Designing a minibinder against a DUF6455 family protein

A phenylalanine on one of the target's helices, with a tyrosine nearby, marks a site otherwise lined by leucines, valines, a proline and several polar or charged residues. The target is a DUF6455 family protein from Celeribacter sp., and the binder is an 84-residue helical minibinder. All structures and binding effects here are computed predictions, not experimental findings.

Target sequence: MPMSVNPTFRGHSMLLSEMAETLGVDLAGAVRRGDIAPLDLVNRVYRCQSCSSPDICSKFIAAHKQTGARLAPCYCRNKEALEQMARVEATPSTRARSDKR

Starting binder sequence: HPSLKDIIDFLIDLHYNSFFANASAGRKKRYKRDIRRLRKIAIIAEIDPDEAIREFKQVKKDSKDPDMRFLVDVLIRLIEELQQ

Modelled complex:
């Protein structure tokens, strides 16, 4: 009988999804828009599996459930990717230039 | 090392929670039926990914729901990328 010493994919995929929601990121929408490829999203779960701080991650998510958060915590293996996706959702398709028509 | 079924289940659950949280009871019932079909095909994908792609394409042909059709495309793309 194999012992479960490896982090579970399912558990970390749930944490990744909840962290994304906390940061205002709709991961399924990001896939639909092409902001992240499906396989790249799966690789983000693998990165989450290397995290040594799942309990603190869960507490962060719970603490920000109603308010959301602007920034991922410093220990998050997906901090930069999630924050980049959050920036795209905050300004979708904006060209930022003044006279775009 | 997760199974391909675990990976497919992740993408299915992600899209369900995003697109169908506020769907009507009838849409949710139809979606749950199609989801069960996708999960069965995911078992095939471990053994015969080309057959799984053909089965997913049939689900897409059978469904008029644009979010279901999009989810099927995501699953096909995933399998095609993993075959690389």

At the start, the binder's Pro2, in the opening loop, and Ile7 and Phe10, in helix 1, gather around target Phe9. Later turns of helix 1 meet target Asp26, Leu27, Ala28 and Arg32, while helix 4 lies along target Val31, Arg32, Pro38 and Leu39. Every change is made in the binder, and each candidate is compared with the parent sequence, meaning the best design so far.

Which is predicted to bind more strongly, the starting sequence or a candidate with Ser18 to Tyr and Leu78 to Val? Neither; they look equivalent, and the parent sequence stays. In helix 1, Tyr18 trades serine's hydrogen bond to target Asp26 for packing against target Asp26 and Ala28. In helix 4, Val78 meets target Pro38 instead of Leu39, which binder Leu82 now covers. The gains and losses may cancel.

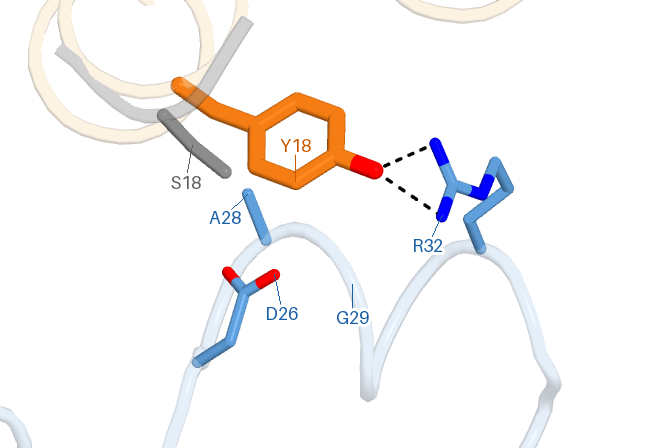
Ser18 to Tyr, with the old side chain gray, the new one orange, and target Asp26, Ala28, Gly29 and Arg32 blue. Only one of the repeated predictions is pictured each time, with dashes for its possible hydrogen bonds; the discussion ignores those that don't recur across predictions.

Does Ile7 to Gln with Arg77 to Gln improve or worsen predicted binding? It improves it, and both changes enter the parent sequence. Gln7 keeps isoleucine's contacts with target Phe9 and Val42, and its amide adds a hydrogen bond to target Tyr46. Gln77, in helix 4, rests on target Pro38 as arginine does, while binder Glu81 gains a hydrogen bond to the backbone of target Leu39. The new bonds plausibly help, though neither change can be credited alone.

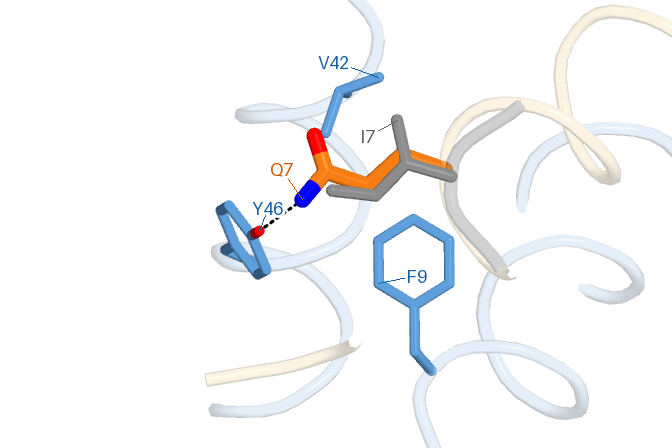
Ile7 to Gln beside target Phe9, Val42 and Tyr46.

Is a colleague right to expect weaker binding from His1 to Ser with Leu78 to Asn? Yes, predicted binding is weaker, and the candidate is set aside. Position 1 has no lasting hold on the target with either side chain. Leu78 lies against target Pro38 and Leu39, whereas Asn78 only grazes them, suggesting that a short polar amide suits this nonpolar patch poorly.

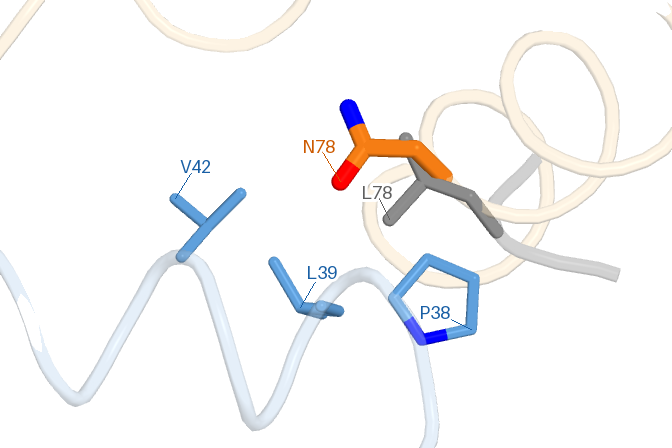
Leu78 to Asn beside target Pro38, Leu39 and Val42.

How does Leu78 to Phe with Glu81 to Gln rank against the parent sequence? Predicted binding is about equal, so neither change is kept. Phe78 reaches target Val42 as well as Pro38 and Leu39, but binder Leu82 loses touch with target Leu39. Gln81 preserves the hydrogen bond to that leucine's backbone, a bond that needs no negative charge.

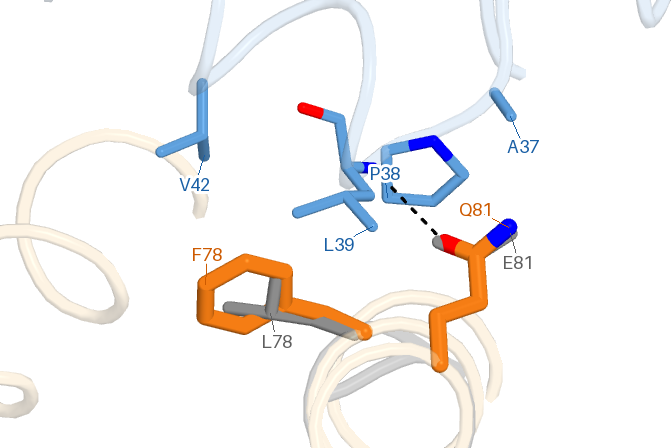
Leu78 to Phe and Glu81 to Gln near target Ala37, Pro38, Leu39 and Val42.

Is modelled binding helped or harmed by Phe10 to Leu with Leu11 to Gln? It is greatly harmed, and the parent sequence stands. Leu10 touches the same target residues as the ring it replaces (Phe9, Ser13, Leu41, Val42 and Val45) but may fill the space less well. Gln11 bonds to the backbone of target Pro38, a residue Leu11 only brushes, yet binder Gln7 and Ser18 lose their hydrogen bonds to the target. Either change could be responsible.

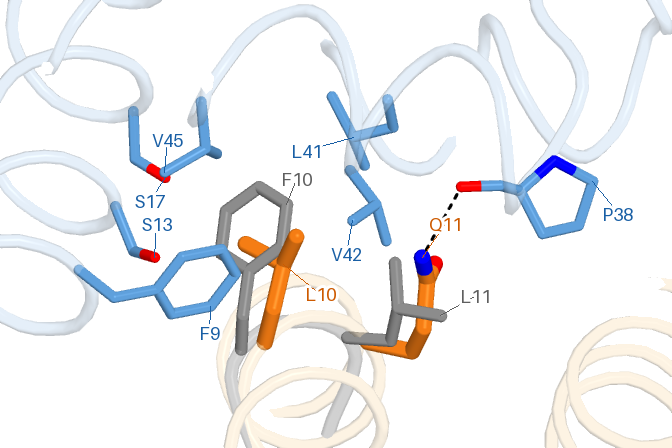
Phe10 to Leu and Leu11 to Gln among target Phe9, Ser13, Pro38, Leu41, Val42 and Val45.

Is it true, as a colleague thinks, that Pro2 to Met with Phe10 to His weakens binding? Yes, predicted binding is far weaker, and both changes are dropped. In the parent sequence, Pro2 sits against target Phe9 and Tyr46, and Phe10 fills a largely nonpolar hollow. The candidate cannot be placed reliably on the target, so contacts offer no explanation, although burying a polar histidine could be costly.

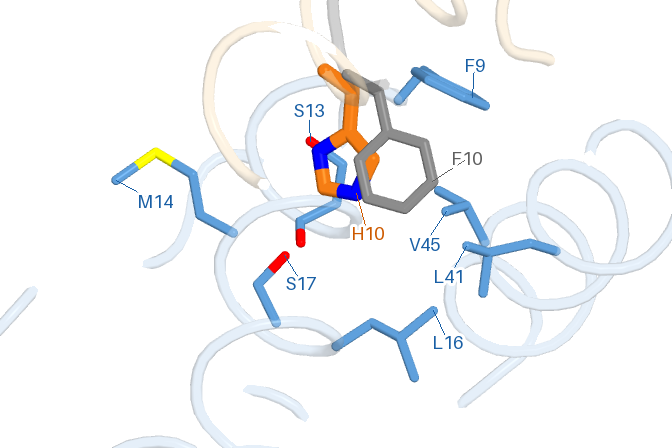
Phe10 to His, overlaid on the parent sequence's pose, with target Phe9, Ser13, Leu41 and Val45.

Which should bind more tightly, the parent sequence or a candidate with Phe10 to Met and Asp67 to Tyr? The parent sequence is predicted to, and it stays. Flexible Met10 lacks the ring's contact with target Leu41, and Tyr67, in helix 4, gives up aspartate's salt bridge to target Arg32. New salt bridges from binder Asp9 and Asp13 to target Arg10 apparently fail to compensate.

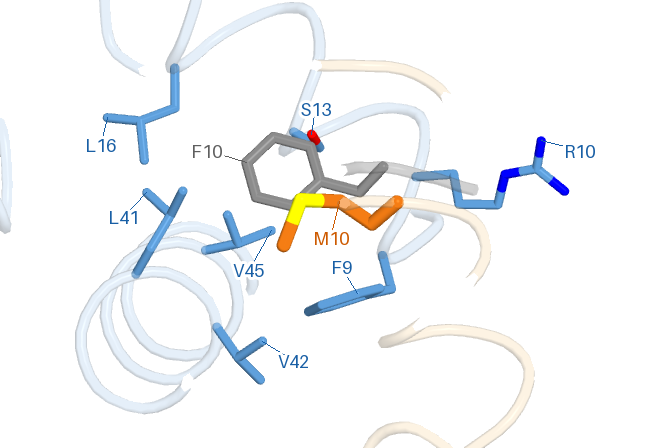
Phe10 to Met among target Phe9, Arg10, Ser13, Leu41, Val42 and Val45.

Does Phe10 to Met with Asp13 to Asn raise or lower expected affinity? It lowers it sharply, so neither change is kept. Met10 this time misses target Val45, and binder His15 leaves target Ala28. Position 13, in helix 1, makes no consistent contact before or after. The missing ring is a likely contributor, but the contacts do not explain why this pairing costs so much.

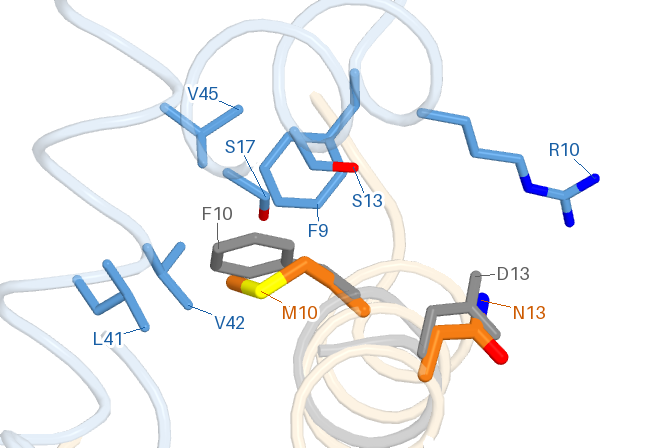
Phe10 to Met and Asp13 to Asn near target Phe9, Arg10, Ser13, Leu41 and Val45.

A colleague expects Asp9 to Ala with Phe10 to Tyr to bind more poorly; do the predictions agree? Yes, by a wide margin, and the candidate is discarded. In helix 1, Ala9 gives up only a glancing contact with target Arg10. Tyr10 retains most of phenylalanine's neighbors but loses target Val42. Its hydroxyl may be hard to accommodate, so an aromatic ring alone may not suffice.

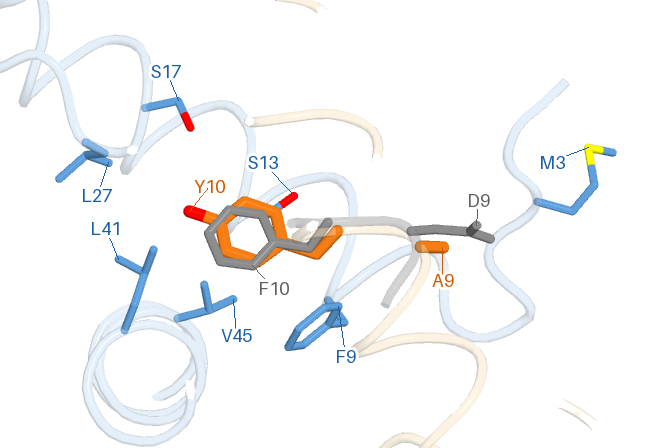
Phe10 to Tyr and Asp9 to Ala near target Phe9, Ser13, Ser17, Leu41 and Val45.

Where does Gln7 to Trp with Glu81 to Tyr rank against the parent sequence? It falls far below in predicted binding, and the parent sequence holds. The changes replace side chains that hydrogen-bond to target Tyr46 and the backbone of target Leu39. Bulky rings may fit these spots badly, but without a dependable model of the complex that remains a guess.

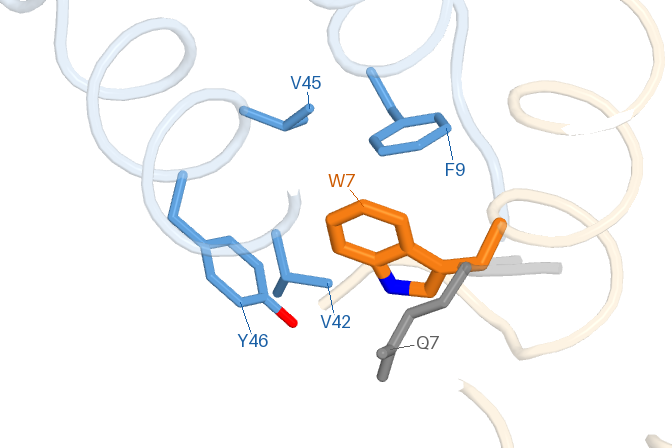
Gln7 to Trp beside target Phe9, Val42, Val45 and Tyr46.

Does Pro2 to Ala with Leu78 to Phe improve or worsen modelled binding? It improves it, and this candidate becomes the parent sequence. Ala2 keeps proline's contacts with target Phe9 and Tyr46. Phe78 covers target Pro38 and Leu39 and extends to Val42, which binder Leu11 now also meets. Broader nonpolar packing may help, but Phe78 brings no gain when paired with Gln81, so the accompanying change seems to matter.

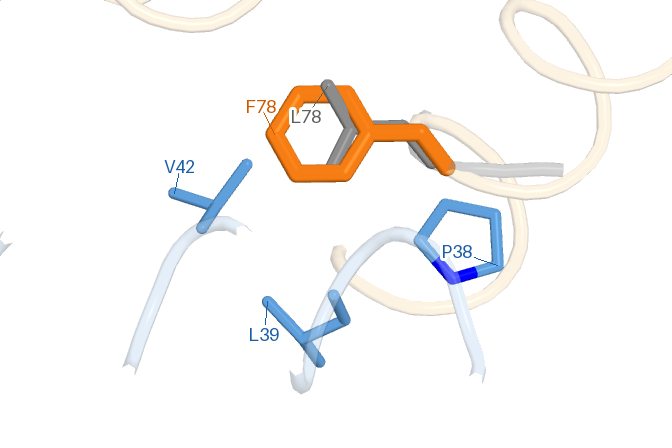
Leu78 to Phe beside target Pro38, Leu39 and Val42.

Would a colleague be correct that Phe70 to Tyr with Glu81 to Gln binds less well? Yes, predicted binding is weaker, and neither change is adopted. The binder shifts on the target. In helix 4, Tyr70 leaves phenylalanine's place against target Val31 and Arg32, and Gln81 scarcely reaches target Leu39. Since Gln81 holds its hydrogen bond in an earlier candidate, the loss may reflect the combination.

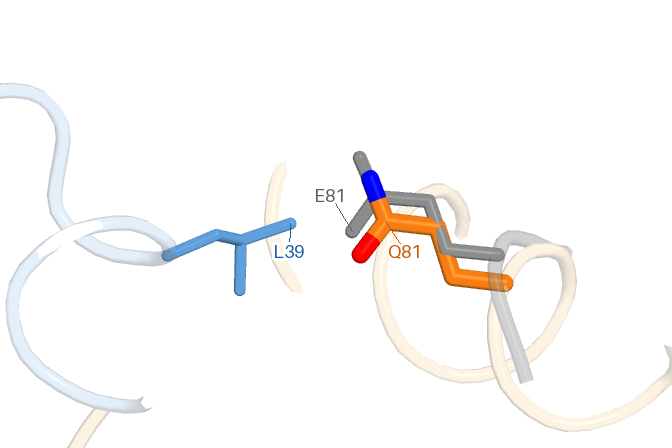
Glu81 to Gln beside target Leu39, with the parent binder overlaid on the candidate's pose.

Which has the higher predicted affinity, the parent sequence or a candidate with Asp50 to Asn and Phe70 to Tyr? Neither stands out, so the parent sequence remains. Position 50, in helix 3, does not engage the target in either form. Tyr70 stays against target Arg32 and hydrogen-bonds to the backbone of target Val31 and Arg32. Binder Ser18 loses its bond to target Asp26, perhaps offsetting that gain.

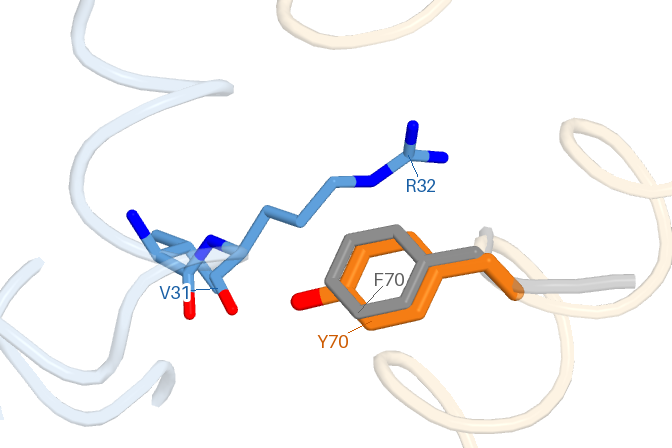
Phe70 to Tyr beside target Val31 and Arg32.

Does Ala2 to Trp with Phe70 to Glu strengthen or weaken computed binding? It weakens it greatly, and both changes are dropped. Trp2 spreads beyond target Phe9 and Tyr46 to Thr8, His12, Val45 and Gln49. Glu70 forms a salt bridge with target Arg32 but loses target Val31, while binder Ser18 and Phe19 lose their contacts. The added interactions apparently cannot repay the disruption around position 70, though tryptophan may carry its own cost.

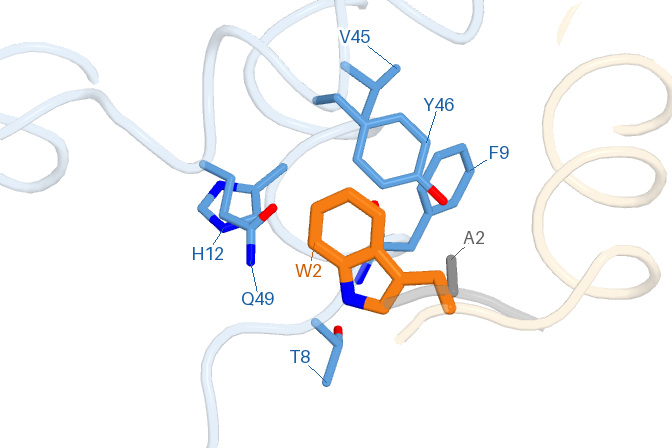
Ala2 to Trp among target Thr8, Phe9, His12, Val45, Tyr46 and Gln49.

Is a colleague right that Asp6 to Glu with Leu82 to Val binds more poorly? No, predicted binding is comparable, and the parent sequence is retained. In helix 1, Glu6 lacks the salt bridge that Asp6 makes with target Arg10. In helix 4, the shorter Val82 hardly reaches target Leu39, on which Leu82 rests. Both contacts therefore seem dispensable.

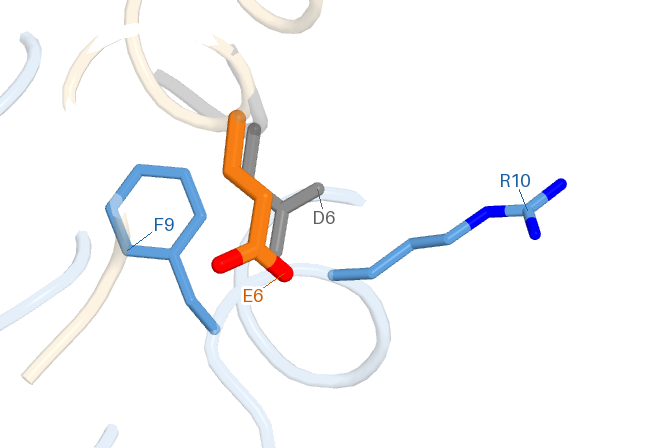
Asp6 to Glu near target Phe9 and Arg10.

Which is expected to bind more strongly, the parent sequence or a candidate with Phe10 to Tyr and Phe70 to Met? The parent sequence is, by far, and it stays. The binder moves, leaving Tyr10 with no stable partner and Met70 skimming target Tyr46 and Gln49 instead of Val31 and Arg32. This fits the earlier hint that tyrosine suits position 10 poorly, although Met70 may share the blame.

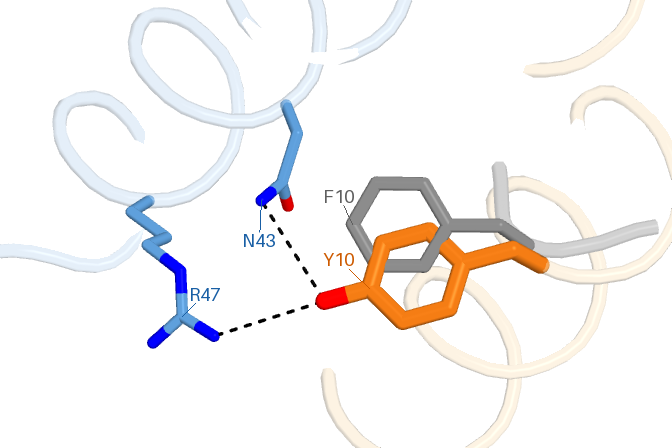
Phe10 to Tyr near target Asn43 and Arg47, with the parent binder overlaid on the candidate's pose.

Does Met68 to Ile with Glu81 to Gln improve or worsen predicted binding? Neither; it looks neutral, and the parent sequence is unchanged. Position 68, in helix 4, has no regular target partner with either side chain. Gln81 reproduces glutamate's packing and backbone hydrogen bond at target Leu39, which probably explains the tie.

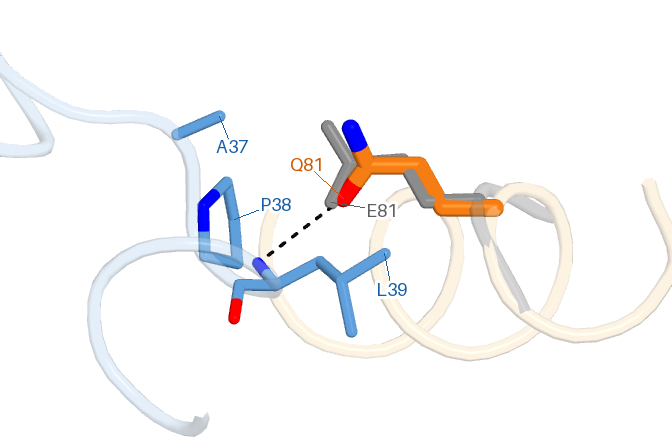
Glu81 to Gln beside target Ala37, Pro38 and Leu39.

The best design overall carries Pro2 to Ala, Ile7 to Gln, Arg77 to Gln and Leu78 to Phe. It is predicted to bind far better than the starting sequence, with a confidently modelled interface.

Final binder sequence: HASLKDQIDFLIDLHYNSFFANASAGRKKRYKRDIRRLRKIAIIAEIDPDEAIREFKQVKKDSKDPDMRFLVDVLIQFIEELQQ

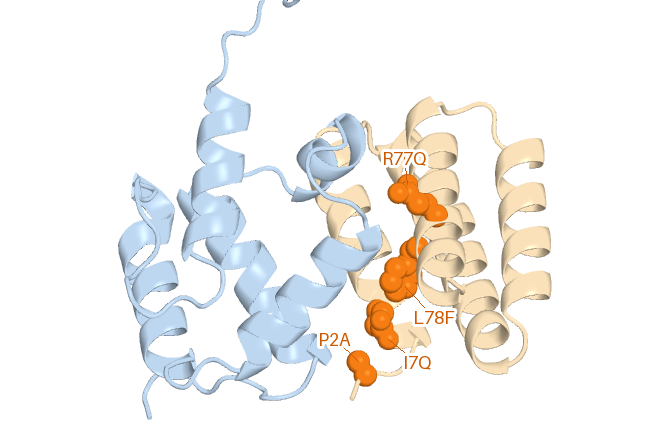
The whole final complex, with the target pale blue, the binder pale orange and the side chains that differ from the start as orange spheres.

The predictions favor a binder that lays two helices across the target's nonpolar surface and supplements the packing with hydrogen bonds. On helix 1, they favor phenylalanine at position 10, among target Phe9, Ser13, Leu41, Val42 and Val45, and glutamine at position 7, which both packs and bonds to target Tyr46. A small alanine suffices at position 2 in the loop. On helix 4, they favor a large nonpolar side chain at position 78, over target Pro38, Leu39 and Val42, and an aromatic ring at position 70, against target Val31 and Arg32, with binder Asp67 pairing with that arginine. Position 81 suits a hydrogen-bond partner for the backbone of target Leu39, either glutamate or, in most pairings, glutamine. Binder positions 6, 18, 50, 68 and 82 look more forgiving.

The predictions disfavor every candidate that replaces binder Phe10, whether with leucine, methionine, histidine or tyrosine. They also count against candidates with asparagine at 78, tyrosine at 67, bulky rings at both 7 and 81, or tryptophan at 2 with glutamate at 70, though each of these comes from a pair of changes. Extra contacts alone do not ensure stronger predicted binding, and they seem most useful when the existing nonpolar packing stays intact.